# Reading a Nanobody Interface, Mutation by Mutation

The target is a CASTOR ACT domain-containing protein from *Intestinibaculum porci*, possibly a single domain of it: MNINLIPDLMSVSTIADPSEVDFSQPYTFLSVSKENMTLICPMDYTPEHTILREDGWKGFKFADTLYTCNAGALSTISSVLDEAGIPIIMTSDVNMDYIFLKEEHFTKALYTLEQNGCKITNEMGDTTA

The starting binder is a 123-residue nanobody: QVQLVESGGGLVQAGGSLRLSCAASGATSSIRSVTWFRQAPGKEREFVAAVILSLGDTTYLPSVKGRFTISRDNAKNTVYLQMSSLKPEDTAVYYCGGSKLFVALDADGIDYWGQGTQVTVSS

Here is the predicted structure of the unmutated complex.
């Protein structure tokens, strides 16, 4: 199973005004409930006015199984990370599933996923010689 | 063929500092992470610190966090372990391991081992 790293360091924030969000940027996710408006986006594009802001999130993406009703990928990845004690945020679009986790868990998450048969790549490709 | 060579070990008084080096040569493009381990007499090899070569992200054994710093110089194919505030319990043979994995946190994840360098911390 191939997992691609999102190169940007991400922010998770609570906002009041969605008009400040730049929806033209990739990796921008907005969740709206009765209680909260939660934004996940690259740190550089986080609006100036936030109620709460948590920087230092890392993101993973992989092929979307929700659209095709294929079980396995998201369920497997979330279970593996849960068993390792790693808290995550999950979201999806029509083609991809996404997992976000705090930077402090990043290396443990990568090793745990690799030990469970995942192949990790970054979007910039392999830049080491 | 990949070769890893550790250097920089030696005898040091408690509270002192040492810098270990792990120089890689050969087909080094296959190495995606480097991990330092240590082995005290009669004990199993213990994880100390790891670095992801492409990203620079690091992780540490809790008992050495804040005292040891792992770093990389990709241009020289060399990884360093800066050890400060050394304690007698840090006495061990230190090994560097190279991995084809994005990161390796135990010996099972290591593809290439160095020969080890002795670190002895006197009280």
């Amino acid at each position: 199973m191939n997992i691609n790293l999102i190169p940007d360091l991400m922010s998770v924030s609570t906002i009041a005004d969605p008009s400040e969000v730049d929806f033209s940027q990739p990796y921008t996710f907005l969740s709206v409930s009765k209680e909260n408006m939660t934004l996940i986006c690259p740190m550089d594009y986080t609006p100036e006015h936030t109620i709460l802001r948590e920087d230092g999130w890392k993101g993973f993406k992989f092929a979307d199984t929700l659209y095709t009703c294929n079980a396995g990928a998201l369920s497997t990845i979330s279970s593996v990370l849960d068993e390792a004690g790693i808290p995550i945020i999950m979201t999806s679009d029509v083609n991809m599933d996404y997992i976000f986790l705090k930077e402090e868990h990043f290396t443990k998450a990568l090793y745990t996923l690799e030990q469970n048969g995942c192949k990790i790549t970054n979007e910039m490709g392999d830049t080491t010689a | 063929q990949v070769q890893l060579v550790e250097s920089g070990g030696g005898l040091v008084q408690a509270g002192g500092s040492l810098r270990l080096s792990c120089a890689a040569s050969g087909a080094t493009s296959s190495i995606r992470s480097v991990t330092w381990f240590r082995q005290a007499p009669g004990k199993e090899r213990e994880f100390v610190a790891a670095v992801i070569l492409s990203l620079g992200d690091t992780t540490y054994l809790p008992s050495v966090k804040g005292r040891f710093t792992i770093s990389r110089d990709n241009a020289k194919n060399t990884v360093y372990l800066q050890m400060s505030s050394l304690k007698p319990e840090d006495t061990a043979v230190y090994y560097c391991g190279g991995s084809k994995l994005f990161v390796a946190l135990d010996a099972d994840g290591i593809d290439y081992w160095g020969q080890g360098t002795q670190v002895t911390v006197s009280s």

Numbering runs sequentially along each chain, without an antibody scheme. The site centers on a target helix bearing Phe106, Thr107, Leu110, Tyr111, Glu114 and Gln115, alongside strand residues Leu5, Lys58 and Ile120. The binder approaches it with its three CDR loops. All structures and binding effects here are computed, and only experiments could confirm them.

## 1. L101E

Binder Leu101, in CDR3, rests against target Tyr111 and Glu114. Replacing it with glutamate is predicted to be harmless, but no improvement, and is not kept. Glu101 still packs against Glu114, pairing like charges, and loses Tyr111. Meanwhile, CDR2 gains contacts with target Thr107 and loses one with Phe106, so gains and losses may cancel.

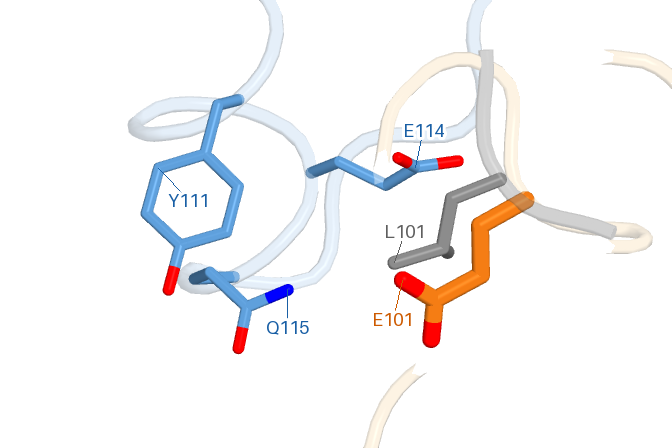
L101E near target Tyr111, Glu114 and Gln115, with the old side chain gray, the new one orange and target residues blue. The close-ups each come from a single predicted structure, whose polar contacts are dashed; the description keeps to bonds found in a majority of the models.

## 2. L55I

In CDR2, binder Leu55 lies against target Phe106. Isoleucine here is predicted to be helpful, and this variant becomes the best design so far.

Ile55 only grazes target Leu5, Phe106, Leu110 and Asn122, but the backbone of binder Thr58 gains a hydrogen bond to target Thr107. CDR3 gives up some packing on Thr107 and Tyr111. Isoleucine branches closer to the backbone than leucine, which may reseat the loop while keeping it hydrophobic.

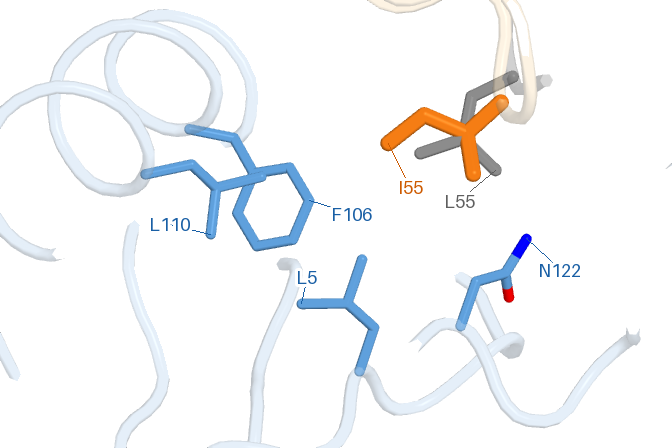
L55I beside target Leu5, Phe106, Leu110 and Asn122.

## 3. T59Q and L101Q

Binder Thr59 contacts target Thr107, while binder Leu101 now packs only against Glu114. Changing both to glutamine is favored by the calculation, and both are carried forward with Ile55.

Gln59 retains the Thr107 contact. Gln101 stays against Glu114 and adds a hydrogen bond to target Gln115. A neutral amide plausibly suits these polar neighbors, though neither mutation can be credited alone.

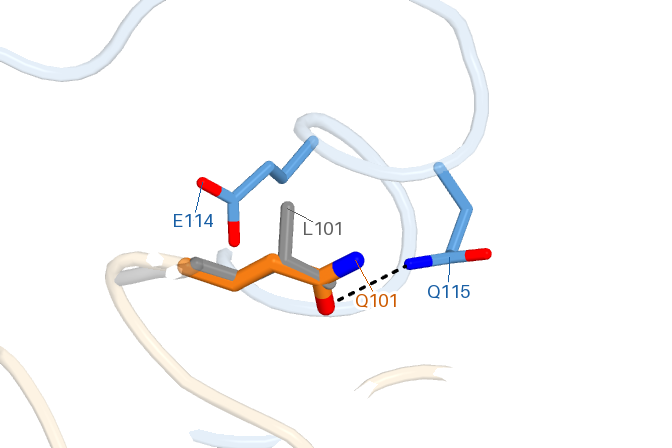
L101Q with target Glu114 and Gln115.

## 4. I52V and T58L

Binder Ile52 lightly brushes target Thr107 and Leu110, and binder Thr58 makes the backbone hydrogen bond to Thr107. With valine and leucine in their places, the predicted effect is strongly negative, and the pair is dropped. No reliable binding arrangement emerges. Leucine could in principle make the same backbone bond, so altered loop shape is a possible cause.

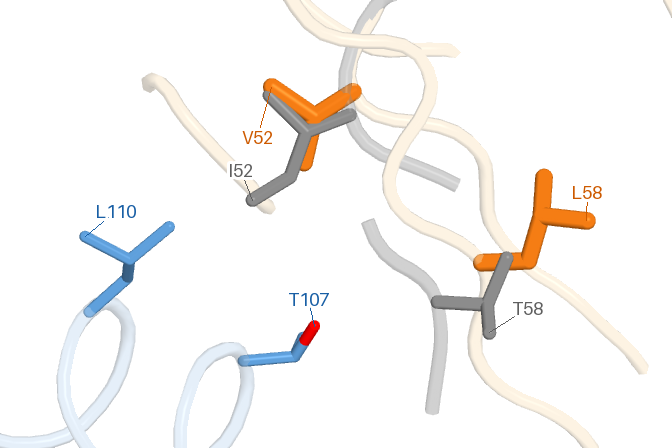
I52V and T58L near target Thr107 and Leu110.

## 5. F102K

Binder Phe102 nestles among target Leu5, Leu110 and Ile120, while its backbone hydrogen-bonds to Glu114. Lysine here is predicted to be very harmful and is discarded. The binder's placement becomes uncertain, probably because a flexible, charged chain cannot replace a flat ring among hydrophobic side chains.

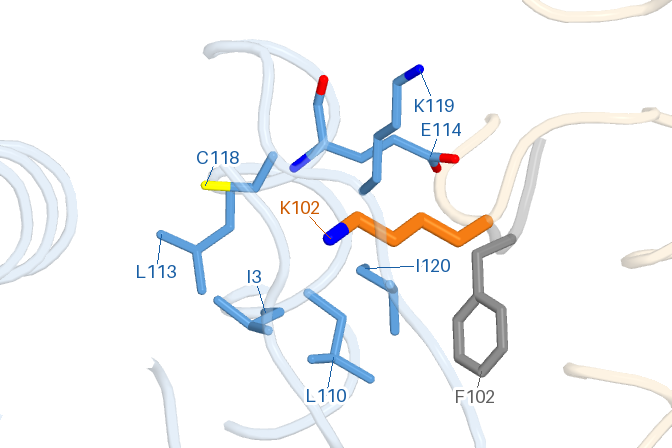
F102K laid onto the earlier pose, with target Leu5's strand neighbor Ile3, Leu110, Glu114 and Ile120.

## 6. L105E

Binder Leu105, in CDR3, leans on target Tyr111. The calculation strongly disfavors glutamate here, so leucine stays. The variant has no dependable modelled position. Leucine likely shields the aromatic ring from water, whereas a carboxylate would pay to shed its own water there.

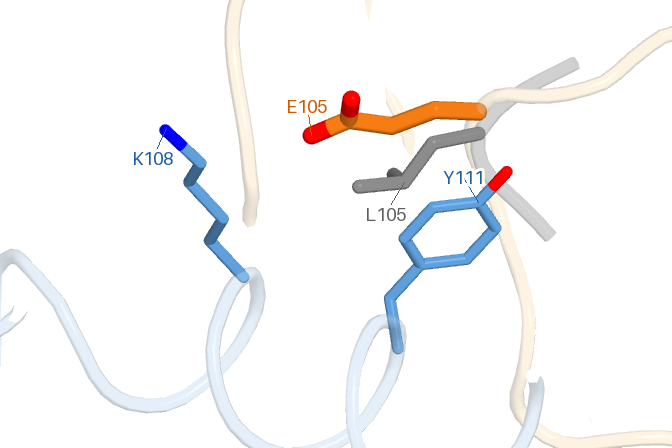
L105E superposed on the earlier pose, near target Lys108 and Tyr111.

## 7. I55T and D57N

In the best design so far, binder Ile55 packs against target Leu5, and binder Asp57 forms a salt bridge with target Lys58. Threonine and asparagine together have a large negative predicted effect and are set aside. The complex is no longer modelled with confidence. Both substitutes roughly preserve shape, but one reduces hydrophobic surface and the other removes the charge. Either could be responsible.

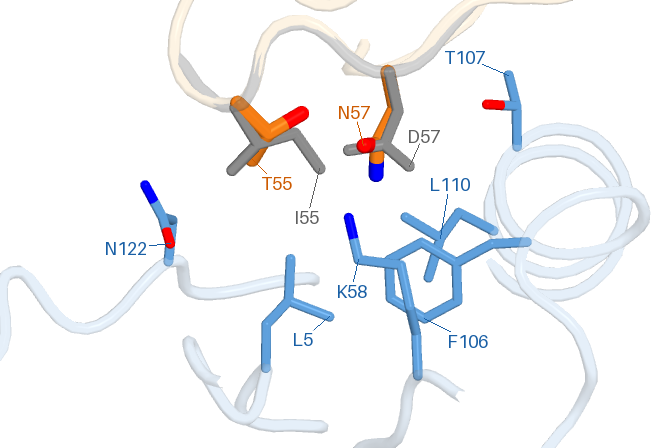
I55T and D57N laid onto the earlier pose, with target Leu5, Lys58 and Phe106.

## 8. F102Y and L105V

This variant alters binder Phe102, in the target's Leu5–Leu110–Ile120 patch, and binder Leu105, against target Tyr111. The pair is predicted to be very harmful and is not kept. No trustworthy complex results. Tyrosine's hydroxyl may crowd the patch, or the shorter valine may fail to reach Tyr111.

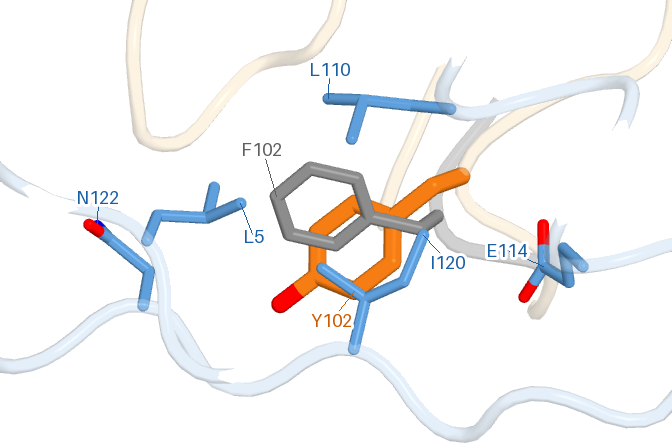
F102Y superposed on the earlier pose, among target Leu5, Leu110 and Ile120.

## 9. S54G and D57E

Binder Ser54 makes only glancing contact with target Asn122, while binder Asp57 pairs with target Lys58. Glycine and glutamate at these positions are strongly disfavored by the calculation and are dropped.

Gly54 still skims Asn122. Glu57 loses the salt bridge, lying against target Phe106 and near the like charge of Glu103. This suggests that an acid's reach matters as well as its charge, although glycine may also loosen the loop.

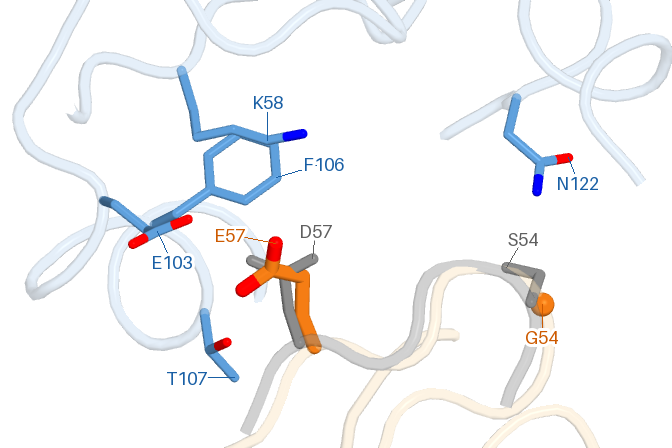
S54G and D57E with target Lys58, Glu103, Phe106 and Asn122.

## 10. D57R

Binder Asp57, the partner of target Lys58, now changes alone to arginine. The predicted effect is strongly negative, and aspartate remains. The calculation cannot place this variant reliably. Arginine presumably turns attraction into repulsion while adding considerable bulk.

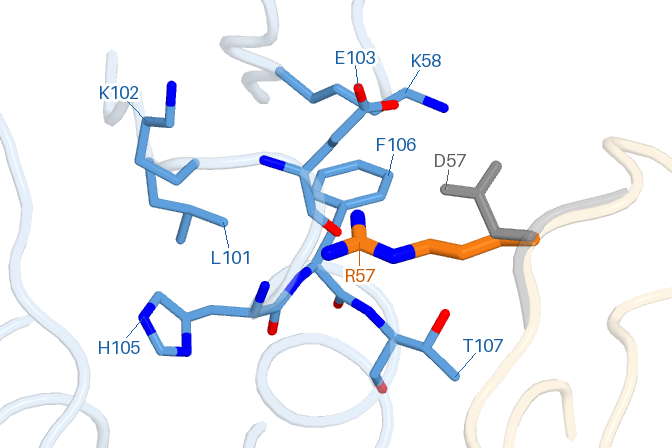
D57R laid onto the earlier pose, near target Lys58, Glu103 and Phe106.

## 11. I55S and T58N

Binder Ile55 touches target Leu5, and the backbone of binder Thr58 bonds to target Thr107. Serine and asparagine here are predicted to be very harmful and are discarded. How the variant would dock is unclear. Serine offers Leu5 little hydrophobic surface, and both mutations remove branching next to the backbone, which may help shape CDR2.

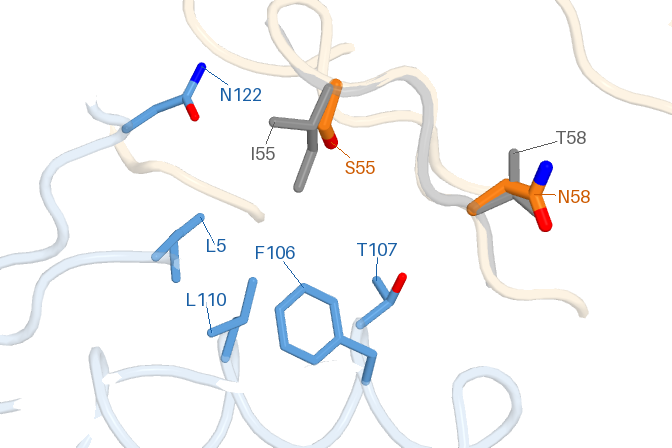
I55S and T58N superposed on the earlier pose, with target Leu5, Phe106 and Thr107.

## 12. Q59K

Binder Gln59 rests on target Thr107. The calculation strongly disfavors lysine in its place, so glutamine stays. No convincing arrangement is found. Repulsion from nearby target Lys108 is one possibility, but the acidic Glu104 is also close, and the contacts do not settle the cause.

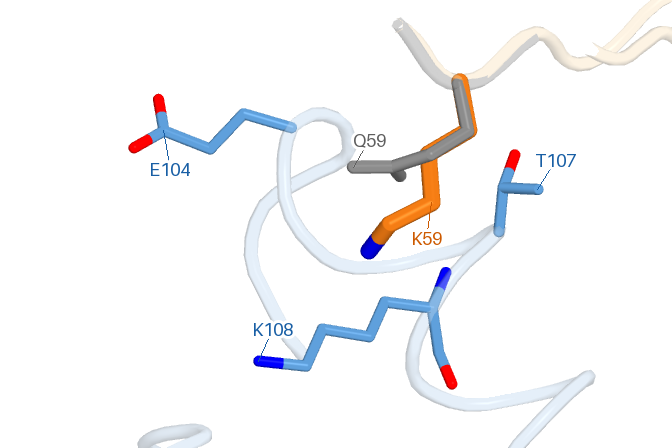
Q59K laid onto the earlier pose, beside target Glu104, Thr107 and Lys108.

## 13. Q59D

The same binder Gln59, against target Thr107, becomes aspartate. This is predicted to be harmless, though without gain, and is not adopted. Asp59 keeps the Thr107 contact, suggesting that the position accepts negative charge more readily than positive. Binder Gln101 loses its hydrogen bond to target Gln115, so that bond appears dispensable.

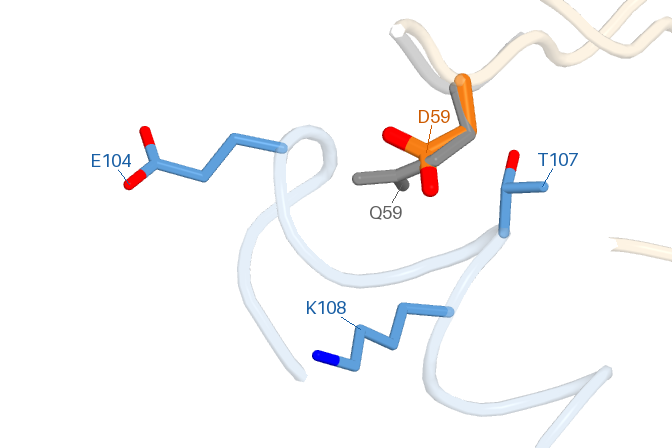
Q59D beside target Glu104, Thr107 and Lys108.

## 14. F102L

Binder Phe102, packed against target Leu5, Leu110 and Ile120, becomes leucine. The predicted effect is large and negative, and phenylalanine is retained. The modelled docking becomes unreliable even though leucine is nonpolar. The patch therefore seems to need the ring's size and shape as well as its hydrophobicity.

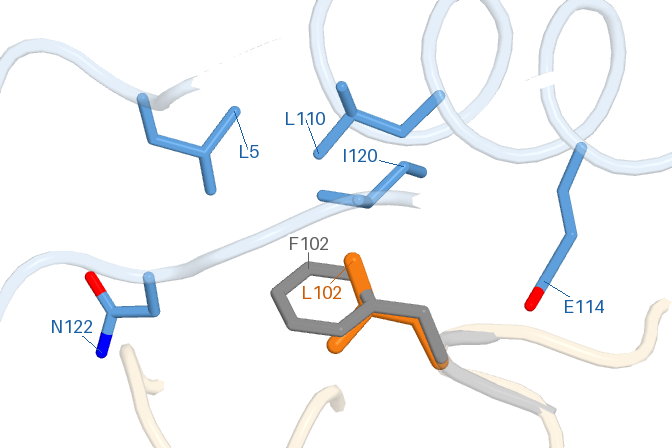
F102L superposed on the earlier pose, among target Leu5, Leu110 and Ile120.

## 15. I52K and F102Y

Binder Ile52 just reaches target Thr107 and Leu110, while binder Phe102 occupies the adjoining hydrophobic patch. Lysine and tyrosine here are strongly disfavored by the calculation and are dropped. The complex is left poorly defined. Both add polar groups near Leu110, a plausible cost. Tyr102 has now appeared in two disfavored variants, but never alone, so its role remains uncertain.

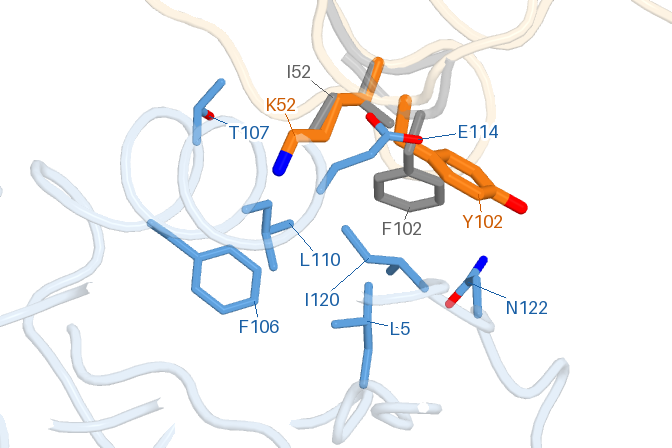
I52K and F102Y laid onto the earlier pose, with target Leu5, Thr107, Leu110 and Ile120.

## 16. D57G and Q101N

Binder Asp57 bridges to target Lys58, and binder Gln101 contacts target Glu114 and Gln115. Shortening them to glycine and asparagine is predicted to be very harmful, so neither is kept. No credible binding geometry emerges. Losing the salt bridge is the likelier cause, given the other results at position 57, but asparagine's shorter reach could contribute.

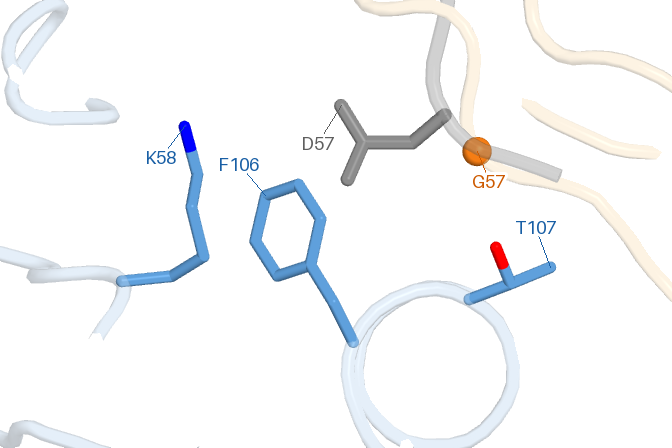
D57G near target Lys58, Phe106 and Thr107.

## 17. R32Q

Binder Arg32, in CDR1, hydrogen-bonds to the backbone of target Ile120. With glutamine, the predicted effect is neutral, and arginine stays. Gln32 makes no persistent contact with the target, so the original bond probably contributes little overall.

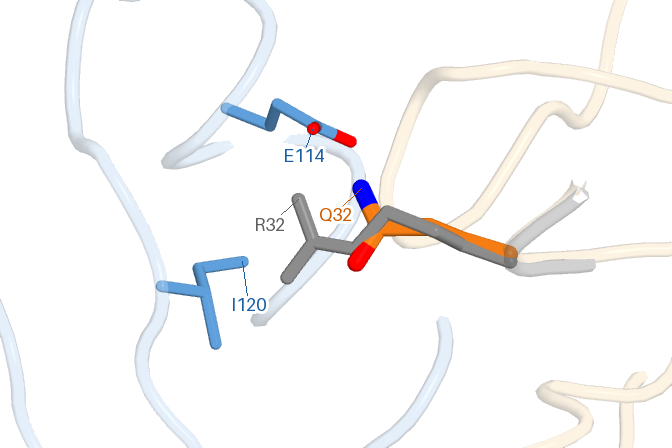
R32Q near target Glu114 and Ile120.

## What the target wants

The best design overall is variant 3, carrying L55I, T59Q and L101Q. Its interface is confidently modelled, and it is predicted to be a large improvement on the start.

Its sequence is: QVQLVESGGGLVQAGGSLRLSCAASGATSSIRSVTWFRQAPGKEREFVAAVILSIGDTQYLPSVKGRFTISRDNAKNTVYLQMSSLKPEDTAVYYCGGSKQFVALDADGIDYWGQGTQVTVSS

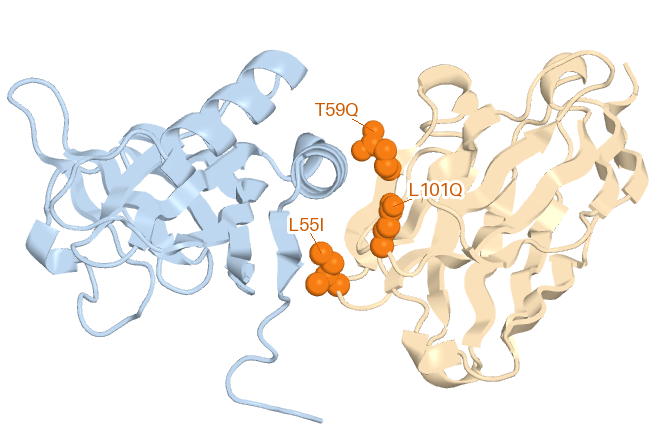
The final complex, with the target pale blue, the binder pale orange and side chains that differ from the start as orange spheres.

In CDR3, the predictions favor phenylalanine at binder position 102 against target Leu5, Leu110 and Ile120, and leucine at 105 against Tyr111. The backbones of binder Phe102 and Val103 hydrogen-bond to target Glu114. Val103 also packs on Leu110 and Tyr111, and binder Asp106 hydrogen-bonds to Tyr111, although neither was varied.

In CDR2, they favor isoleucine at 55 beside target Leu5 and a short acid, aspartate, at 57 facing target Lys58. Binder Ile52 and Thr58 are prudently retained, though they were changed only in combinations. Binder positions 32, 59 and 101 allow some polar variation, with glutamines at 59 and 101 favored as a pair.

The predictions argue against charge at the hydrophobic positions 102 and 105, a smaller side chain at 102, lysine at 59, and changes that break the salt bridge from 57.